The target is a bacterial four helix bundle protein: MHVNKLEDLIVWQEAKKLLIDVYSLTKKFPADEKYNLVKHIKECARNIPGNIAEGFGRFHYQDSARFYRIARGSLNELKSDIYCSLDLSYIDKADFENISKQVEYVGKLLNGTVRSLNKFNTNH

The starting binder is a nanobody (VHH): EVQLVESGGGLVQAGGSLRLSCAASGFTNKFSSMYWYRQAPGKEREWVAAISSTGWISYADSVKGRFTISRDNSKNTVYLQMNSLKPEDTAVYYCNVDILGRSNGIAEYWGQGTQVTVSS

Computed backbone of the complex, before any changes:
């Protein structure tokens, strides 16, 4: 039962934790970024658990893997924006290191999920 | 209904300390982040500190080293320990929470505020 629910999927839970911390991170950004960098960062962060949910709901492992790879792409976009945020001095080094650890962890979980699904691709 | 109740404000002399509390009720979502904001007369509301349900903590530069945010998840309460207070810290302090909703949307709630006055 728990394994069969989206809410029990660890990679989805960790992506949701990343999403709420991204919202916290952007609170210190300048107001003129609200509809620019802040909007893009939030969209990238939301797309990660969204695409994980899409992959989880698919019957075929190849469909699932495709959505998990899309989630990984959104994670890389988020990573790029976090580097930009540091370079623009919107966040300090401590904020950067903390959010980057979360990004890394979600990336490891996504990579592990994709690897698991690829093993099922070698049926017969 | 989500409710946020601030307490602990008051009048204090410069160099003094106050501890603000914000008790939150009406939600059980594990994915939330709680903040303190302040608004001085004639100025825009400004962010002061953040603490998320994951333990993420951040401060505005103007309060680093003087203010400490903490959270008791069992009581859904956030605290702001304010030390070495300065007259420029005088403001209404607001508790704010972001709650991640059903569709990954964020719902935002605000408290009514508590007055902090620092006399020179």

The site is a largely helical surface. Target Asp21, Ser24, Lys27 and Lys28 offer polar partners, while Leu19, Ile20, Tyr23, Leu25 and Ile99 offer nonpolar surface. The nanobody meets it with all three complementarity-determining regions (CDRs) and some framework. Numbering is sequential along each chain and follows no antibody scheme.

All structures and binding effects here are model predictions, not experimental findings. Each design makes substitutions in the reference, the best binder so far, and is compared with it.

## Design 1: Ile57Leu

Ile57, in CDR2, only grazes target Asp95. Replacing it with leucine is predicted to weaken binding greatly. Leu57 has no lasting contact with the target, and the contacts do not explain so large a loss.

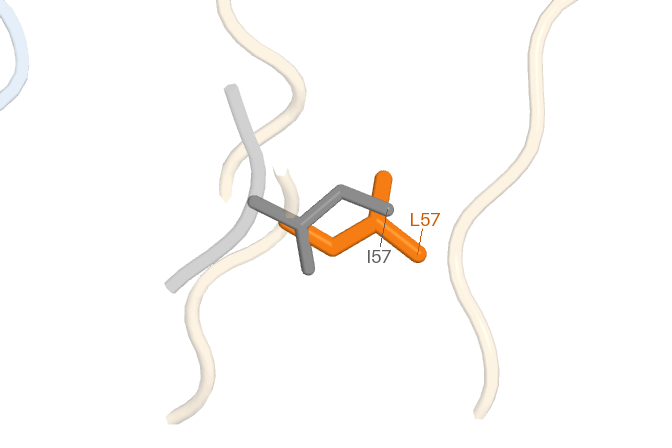
Ile57Leu, with the old side chain gray and the new one orange; target residues, blue in other close-ups, are too distant to be drawn. Only one of the repeated predictions is pictured each time, with dashes for its possible hydrogen bonds; some don't hold up in repeat predictions, and the text doesn't count them.

## Design 2: Trp56Asp

Trp56 of CDR2 lies against target Asp21, Leu25, Asp95, Asn98 and Ile99. With aspartate here, the design comes out far behind in the prediction. The binder can no longer be placed reliably, probably because a broad ring gives way to a small negative group near two target aspartates.

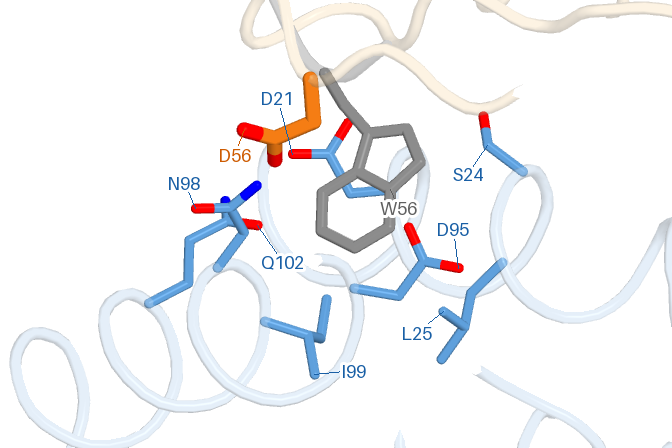
Trp56Asp laid onto the earlier pose, with target Asp21, Leu25, Asp95, Asn98 and Ile99.

## Design 3: Trp56Phe

The same tryptophan, covering the patch around target Leu25, becomes phenylalanine. This is predicted to strengthen binding, and the design becomes the reference. Phe56 keeps target Asp21, Leu25 and Asn98, adds Ser24, and gives up Asp95 and Ile99. Elsewhere, binder Asn104 gains contact with target Arg46. The smaller ring may fit the patch better while still covering its nonpolar surface.

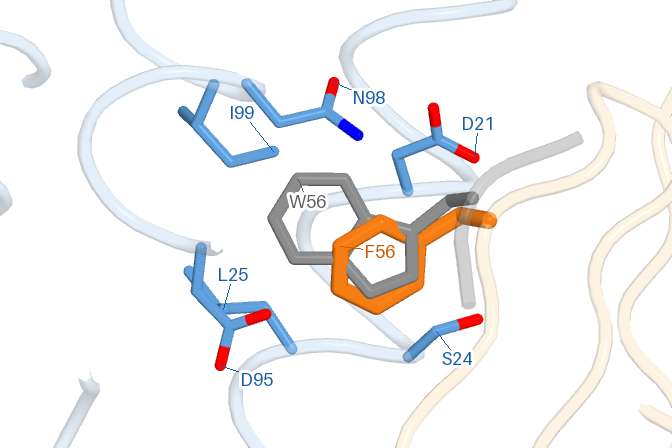
Trp56Phe among target Asp21, Ser24, Leu25, Asp95, Asn98 and Ile99.

## Design 4: Ser33Arg + Tyr35Ile + Phe56Tyr

In CDR1, Ser33 touches target Ile20 and hydrogen-bonds to Ser24, while Tyr35 rests on target Ser24 and Lys27. Phe56 covers the target's Leu25 patch. Together, the substitutions are predicted to weaken binding sharply, and no dependable pose emerges. Arginine may be too bulky for the serine's place, but its effect cannot be separated from the others.

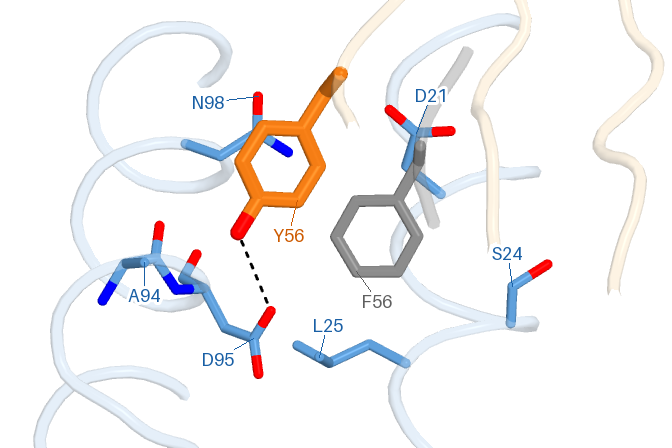
The Phe56Tyr substitution of this design, near target Asp21, Leu25, Asp95 and Asn98.

## Design 5: Tyr35Leu + Phe56Asn + Asn104Pro

Tyr35 and Phe56 both touch target Ser24. Asn104, in CDR3, hydrogen-bonds to target Lys16 and contacts Leu19, Arg46 and Pro49. The design falls far behind in the prediction, with its placement uncertain. Losing two aromatic rings could be responsible, as could proline's constraint on the loop.

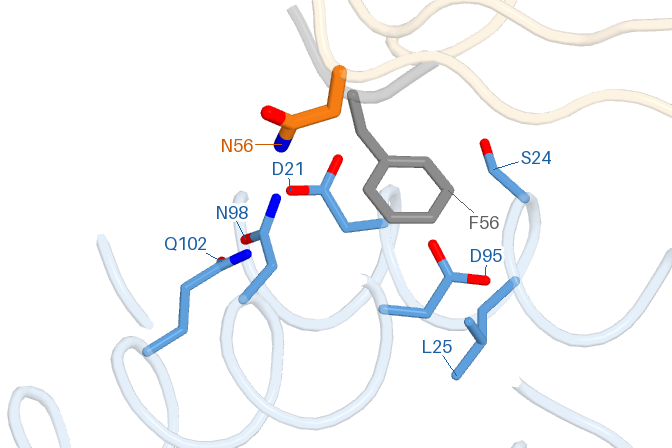
Phe56Asn superimposed on the earlier pose, with target Asp21, Ser24, Leu25 and Asn98.

## Design 6: Tyr35Phe

This substitution removes only the hydroxyl from the ring lying against target Ser24 and Lys27. Predicted binding becomes much weaker. Phe35 touches the same residues, but the binder shifts on the target. A polar group here may help set its position: the hydroxyl bonds to target Ser24 in the starting model, although not in the current reference.

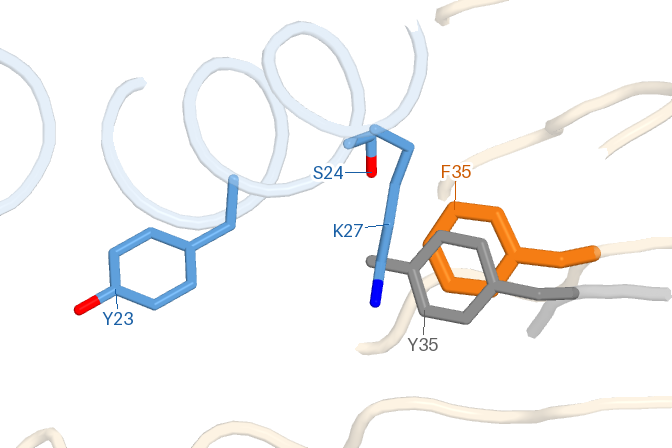
Tyr35Phe beside target Tyr23, Ser24 and Lys27.

## Design 7: Ser32Gly

Ser32 in CDR1 makes only glancing contact with target Ile20. Glycine puts the design far behind in the prediction and leaves it without a convincing pose. So small a contact hardly accounts for this; glycine may make the loop too flexible.

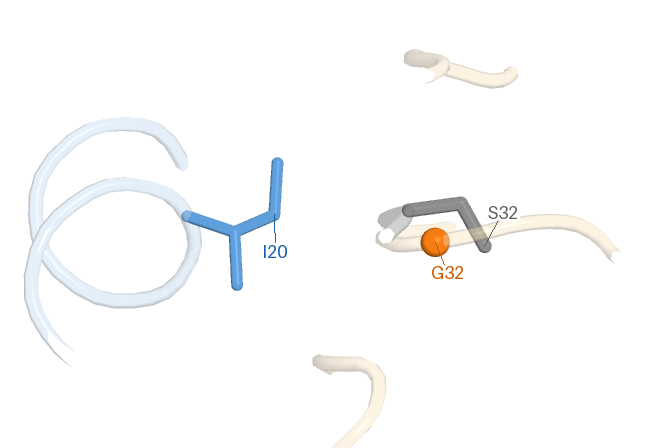
Ser32Gly laid onto the earlier pose, with target Ile20.

## Design 8: Phe31Ile

Phe31 of CDR1 leans on target Lys16 and Lys17. Isoleucine is predicted to weaken binding. It makes no stable target contact, and other interactions vanish: binder Ser33 with target Ile20, the binder's Gly101 backbone with target Lys16, and binder Arg102 with target Glu7. A flat ring probably reaches the lysines' hydrocarbon stems better than a short, branched chain.

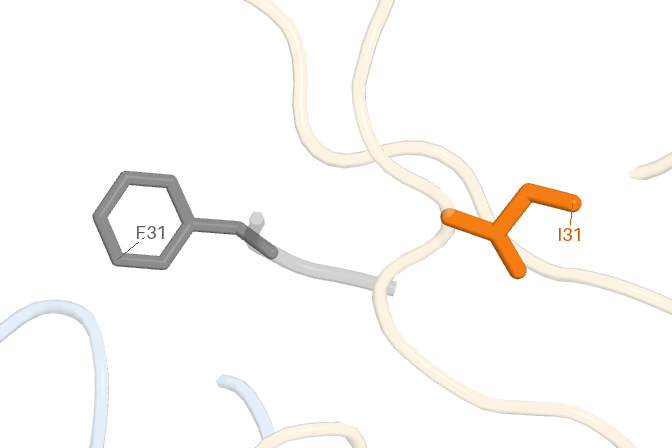
Phe31Ile with the old binder laid onto the new pose and no target residue near enough to draw.

## Design 9: Phe56Tyr

Here the only change is a hydroxyl on the ring that contacts target Asp21, Ser24, Leu25 and Asn98. The design comes out behind in the prediction. Tyr56 hydrogen-bonds to the side chain and backbone of target Asp95 and keeps Asn98, but leaves the other three. Binder Arg102 and Asn104 lose target Glu7 and Arg46, respectively. The new hydrogen bonds apparently do not repay the lost packing.

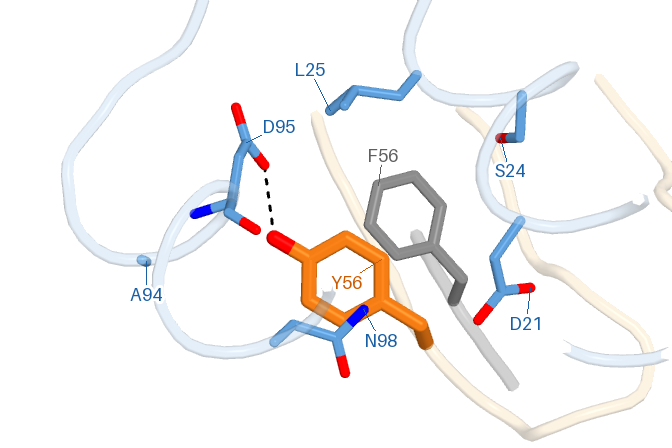
Phe56Tyr with target Asp21, Ser24, Leu25, Ala94, Asp95 and Asn98.

## Design 10: Ser58Thr

Ser58 in CDR2 hydrogen-bonds to target Lys28. Threonine is predicted to strengthen binding and joins Phe56 in the reference. Thr58 keeps that bond and adds one to target Asp95, perhaps because its methyl group orients the hydroxyl toward both partners. A like-charge approach between binder Lys64 and target Lys28 also disappears in this model.

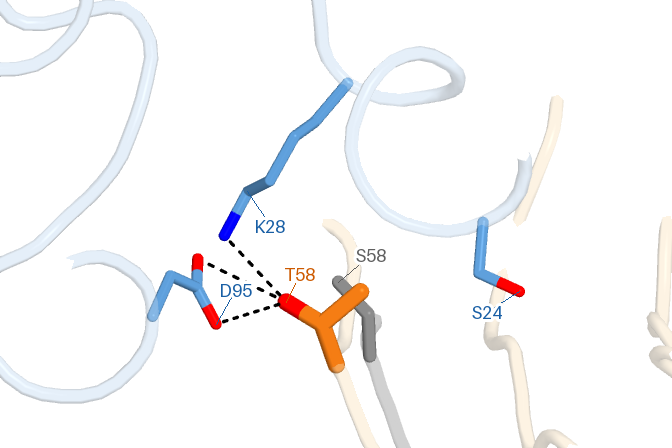
Ser58Thr near target Ser24, Lys28 and Asp95.

## Design 11: Tyr35His + Thr54Ser + Asn104Leu

Tyr35 rests on target Ser24 and Lys27. Thr54, in CDR2, touches target Lys17 and Asp21 and hydrogen-bonds to the latter. Asn104 bonds to target Lys16 and touches Leu19. The combination comes out ahead in the prediction, and all three substitutions enter the reference.

His35 preserves the tyrosine's contacts, and Ser54 retains the bond to target Asp21. Leu104 trades a hydrogen bond for packing across target Lys16, Leu19, Arg46 and Pro49. Binder Phe31 gains target Gln13, while the Gly101 backbone loses its bond to target Lys16. Leucine's wider nonpolar contact is a plausible contributor, but no substitution can be credited alone.

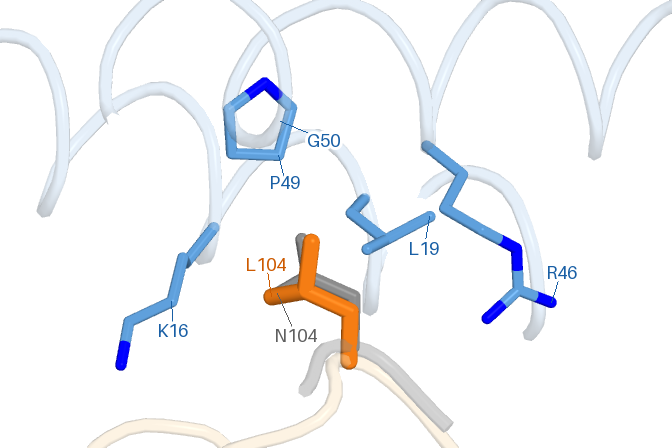
Asn104Leu among target Lys16, Leu19, Arg46, Pro49 and Gly50.

## Design 12: Phe31Tyr + Ser32Leu + Gly105Ser

Phe31 contacts target Gln13, Lys16 and Lys17, Ser32 brushes target Ile20, and Gly105 in CDR3 has no regular target partner. Predicted binding is essentially unchanged, so the reference stays. The new residues repeat the old contact pattern, suggesting that an aromatic ring suffices at 31 and that the other two positions have room for larger side chains.

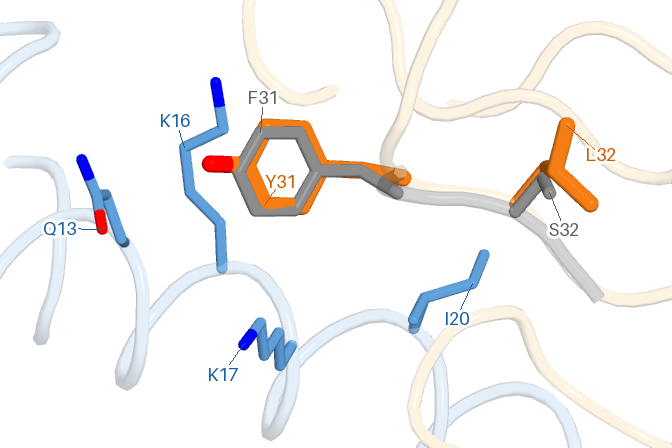
Phe31Tyr and Ser32Leu with target Gln13, Lys16, Lys17 and Ile20.

## Design 13: Ser52Asn

Ser52 of CDR2 hydrogen-bonds to target Asp21. The prediction places asparagine behind the reference. Asn52 merely touches that aspartate, which bonds to the binder's Ser53 backbone instead. Target Ser24 switches its hydrogen bond from binder Ser33 to His35, and framework Tyr37 goes from bonding with target Lys27 to simply touching it. The larger amide seems to disturb a network suited to a short hydroxyl.

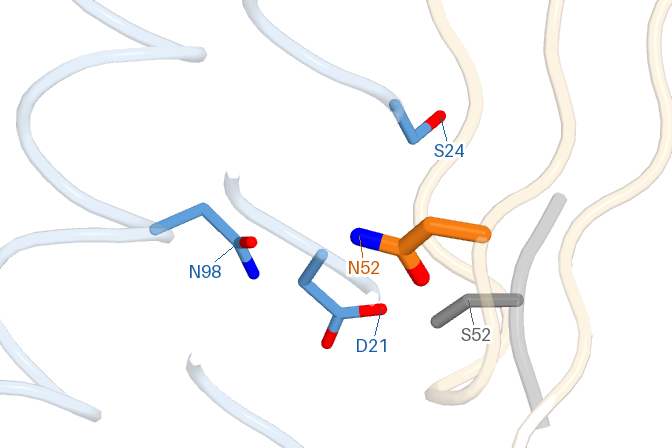
Ser52Asn beside target Asp21, Ser24 and Asn98.

## Design 14: Phe56Leu

In the current reference, Phe56 spans target Asp21, Ser24, Leu25, Asn98 and Ile99. Leucine is predicted to weaken binding. It reaches only Asp21 and Asn98 of these, and binder Thr58 loses its bonds to target Lys28 and Asp95. Nonpolar character alone appears insufficient without the phenyl ring's shape and reach.

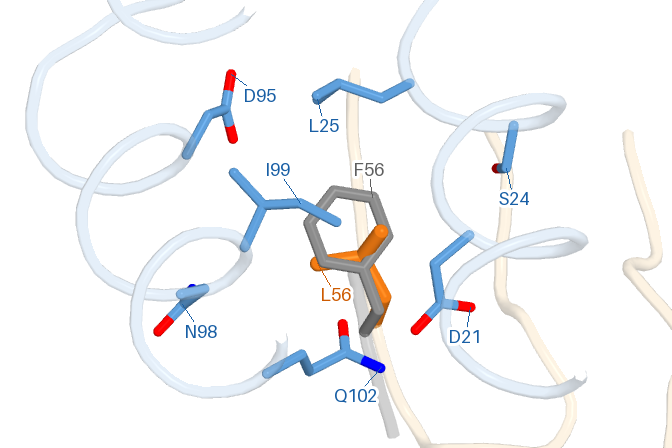
Phe56Leu with target Asp21, Ser24, Leu25, Asn98 and Ile99.

## Design 15: Ser54Lys

Ser54 touches target Lys17 and hydrogen-bonds to Asp21. With lysine, the design drops far behind in the prediction. Lys54 forms a salt bridge with target Glu14 and touches Gln102, but gives up the Asp21 bond and brings positive charge close to target Lys17. Binder Tyr37 also loses its bond to target Lys27, and Leu104 its contact with target Leu19. These costs probably outweigh the salt bridge.

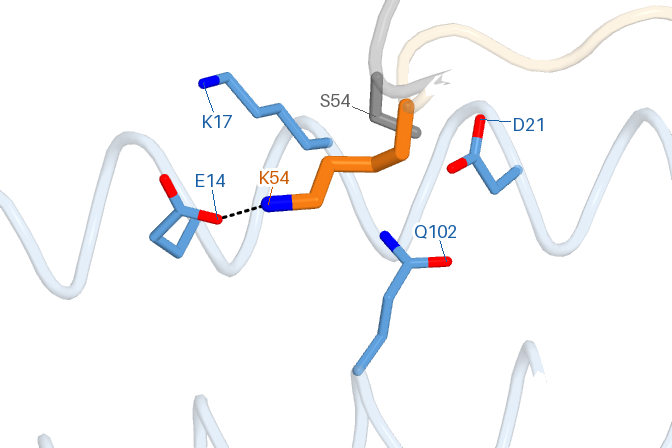
Ser54Lys among target Glu14, Lys17, Asp21 and Gln102.

## Design 16: Ser52Asp + Ser54Trp + Ile106Lys

Both serines hydrogen-bond to target Asp21, and Ile106 in CDR3 sits against target Tyr23. Replacing all three is predicted to weaken binding severely, and the model finds no trustworthy arrangement. Charge repulsion at 52, crowding at 54 and lost nonpolar contact at 106 are all possible causes.

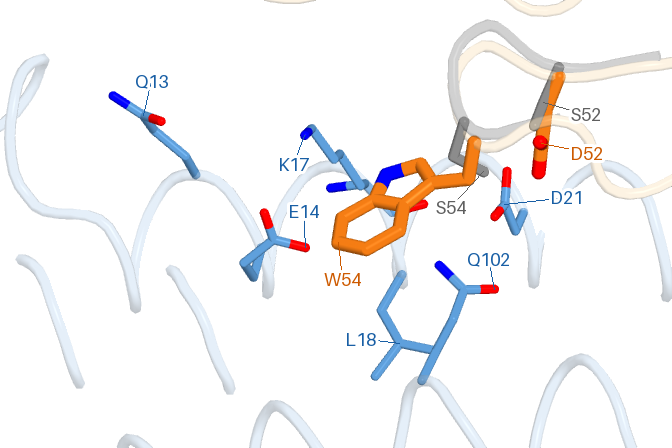
Ser52Asp and Ser54Trp laid onto the earlier pose, with target Glu14, Lys17, Leu18 and Asp21.

## Design 17: Ser33Val

Ser33 hydrogen-bonds to target Ser24. The valine design comes out far behind in the prediction. Val33 touches target Ile20 and Ser24, but its side chain cannot hydrogen-bond, which likely leaves the target's hydroxyl covered and short of a partner.

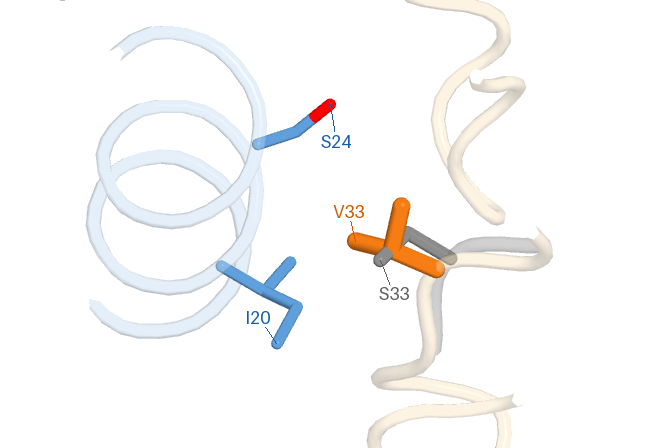
Ser33Val next to target Ile20 and Ser24.

## What the target wants

The best binder overall is design 11, which carries Tyr35His + Thr54Ser + Trp56Phe + Ser58Thr + Asn104Leu. It comes out far ahead of the start in the prediction, and its interface is modelled with confidence.

Its sequence is: EVQLVESGGGLVQAGGSLRLSCAASGFTNKFSSMHWYRQAPGKEREWVAAISSSGFITYADSVKGRFTISRDNSKNTVYLQMNSLKPEDTAVYYCNVDILGRSLGIAEYWGQGTQVTVSS

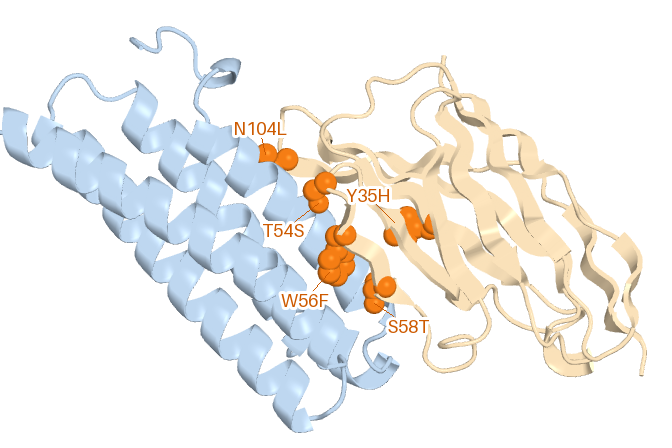
The final complex, with the target pale blue, the binder pale orange and side chains that differ from the start as orange spheres.

The predictions favor small hydroxyl side chains at the polar center: binder Ser33 for target Ser24, Ser52 and Ser54 for target Asp21, and Thr58 for target Lys28 and Asp95. Around these they favor rings: phenylalanine at 56 over target Leu25 and Ile99, an aromatic residue at 31 along target Lys16 and Lys17, and a ring with a polar group, histidine or tyrosine, at 35.

In CDR3, nonpolar Leu100, Leu104 and Ile106 cover target Leu19, Pro49 and Tyr23. Binder Tyr37, Trp47 and Asp98 surround target Lys27, and binder Lys64 pairs with target Asp92, though it again lies near target Lys28. None of these positions is varied alone, so their preferences are less certain.

The predictions disfavor replacing the central serines with bulky, charged or nonpolar residues, placing negative charge near target Asp21, and buying a new polar bond at the price of existing contacts. They also call for care at binder positions 32 and 57, where even a small substitution with little target contact can be costly.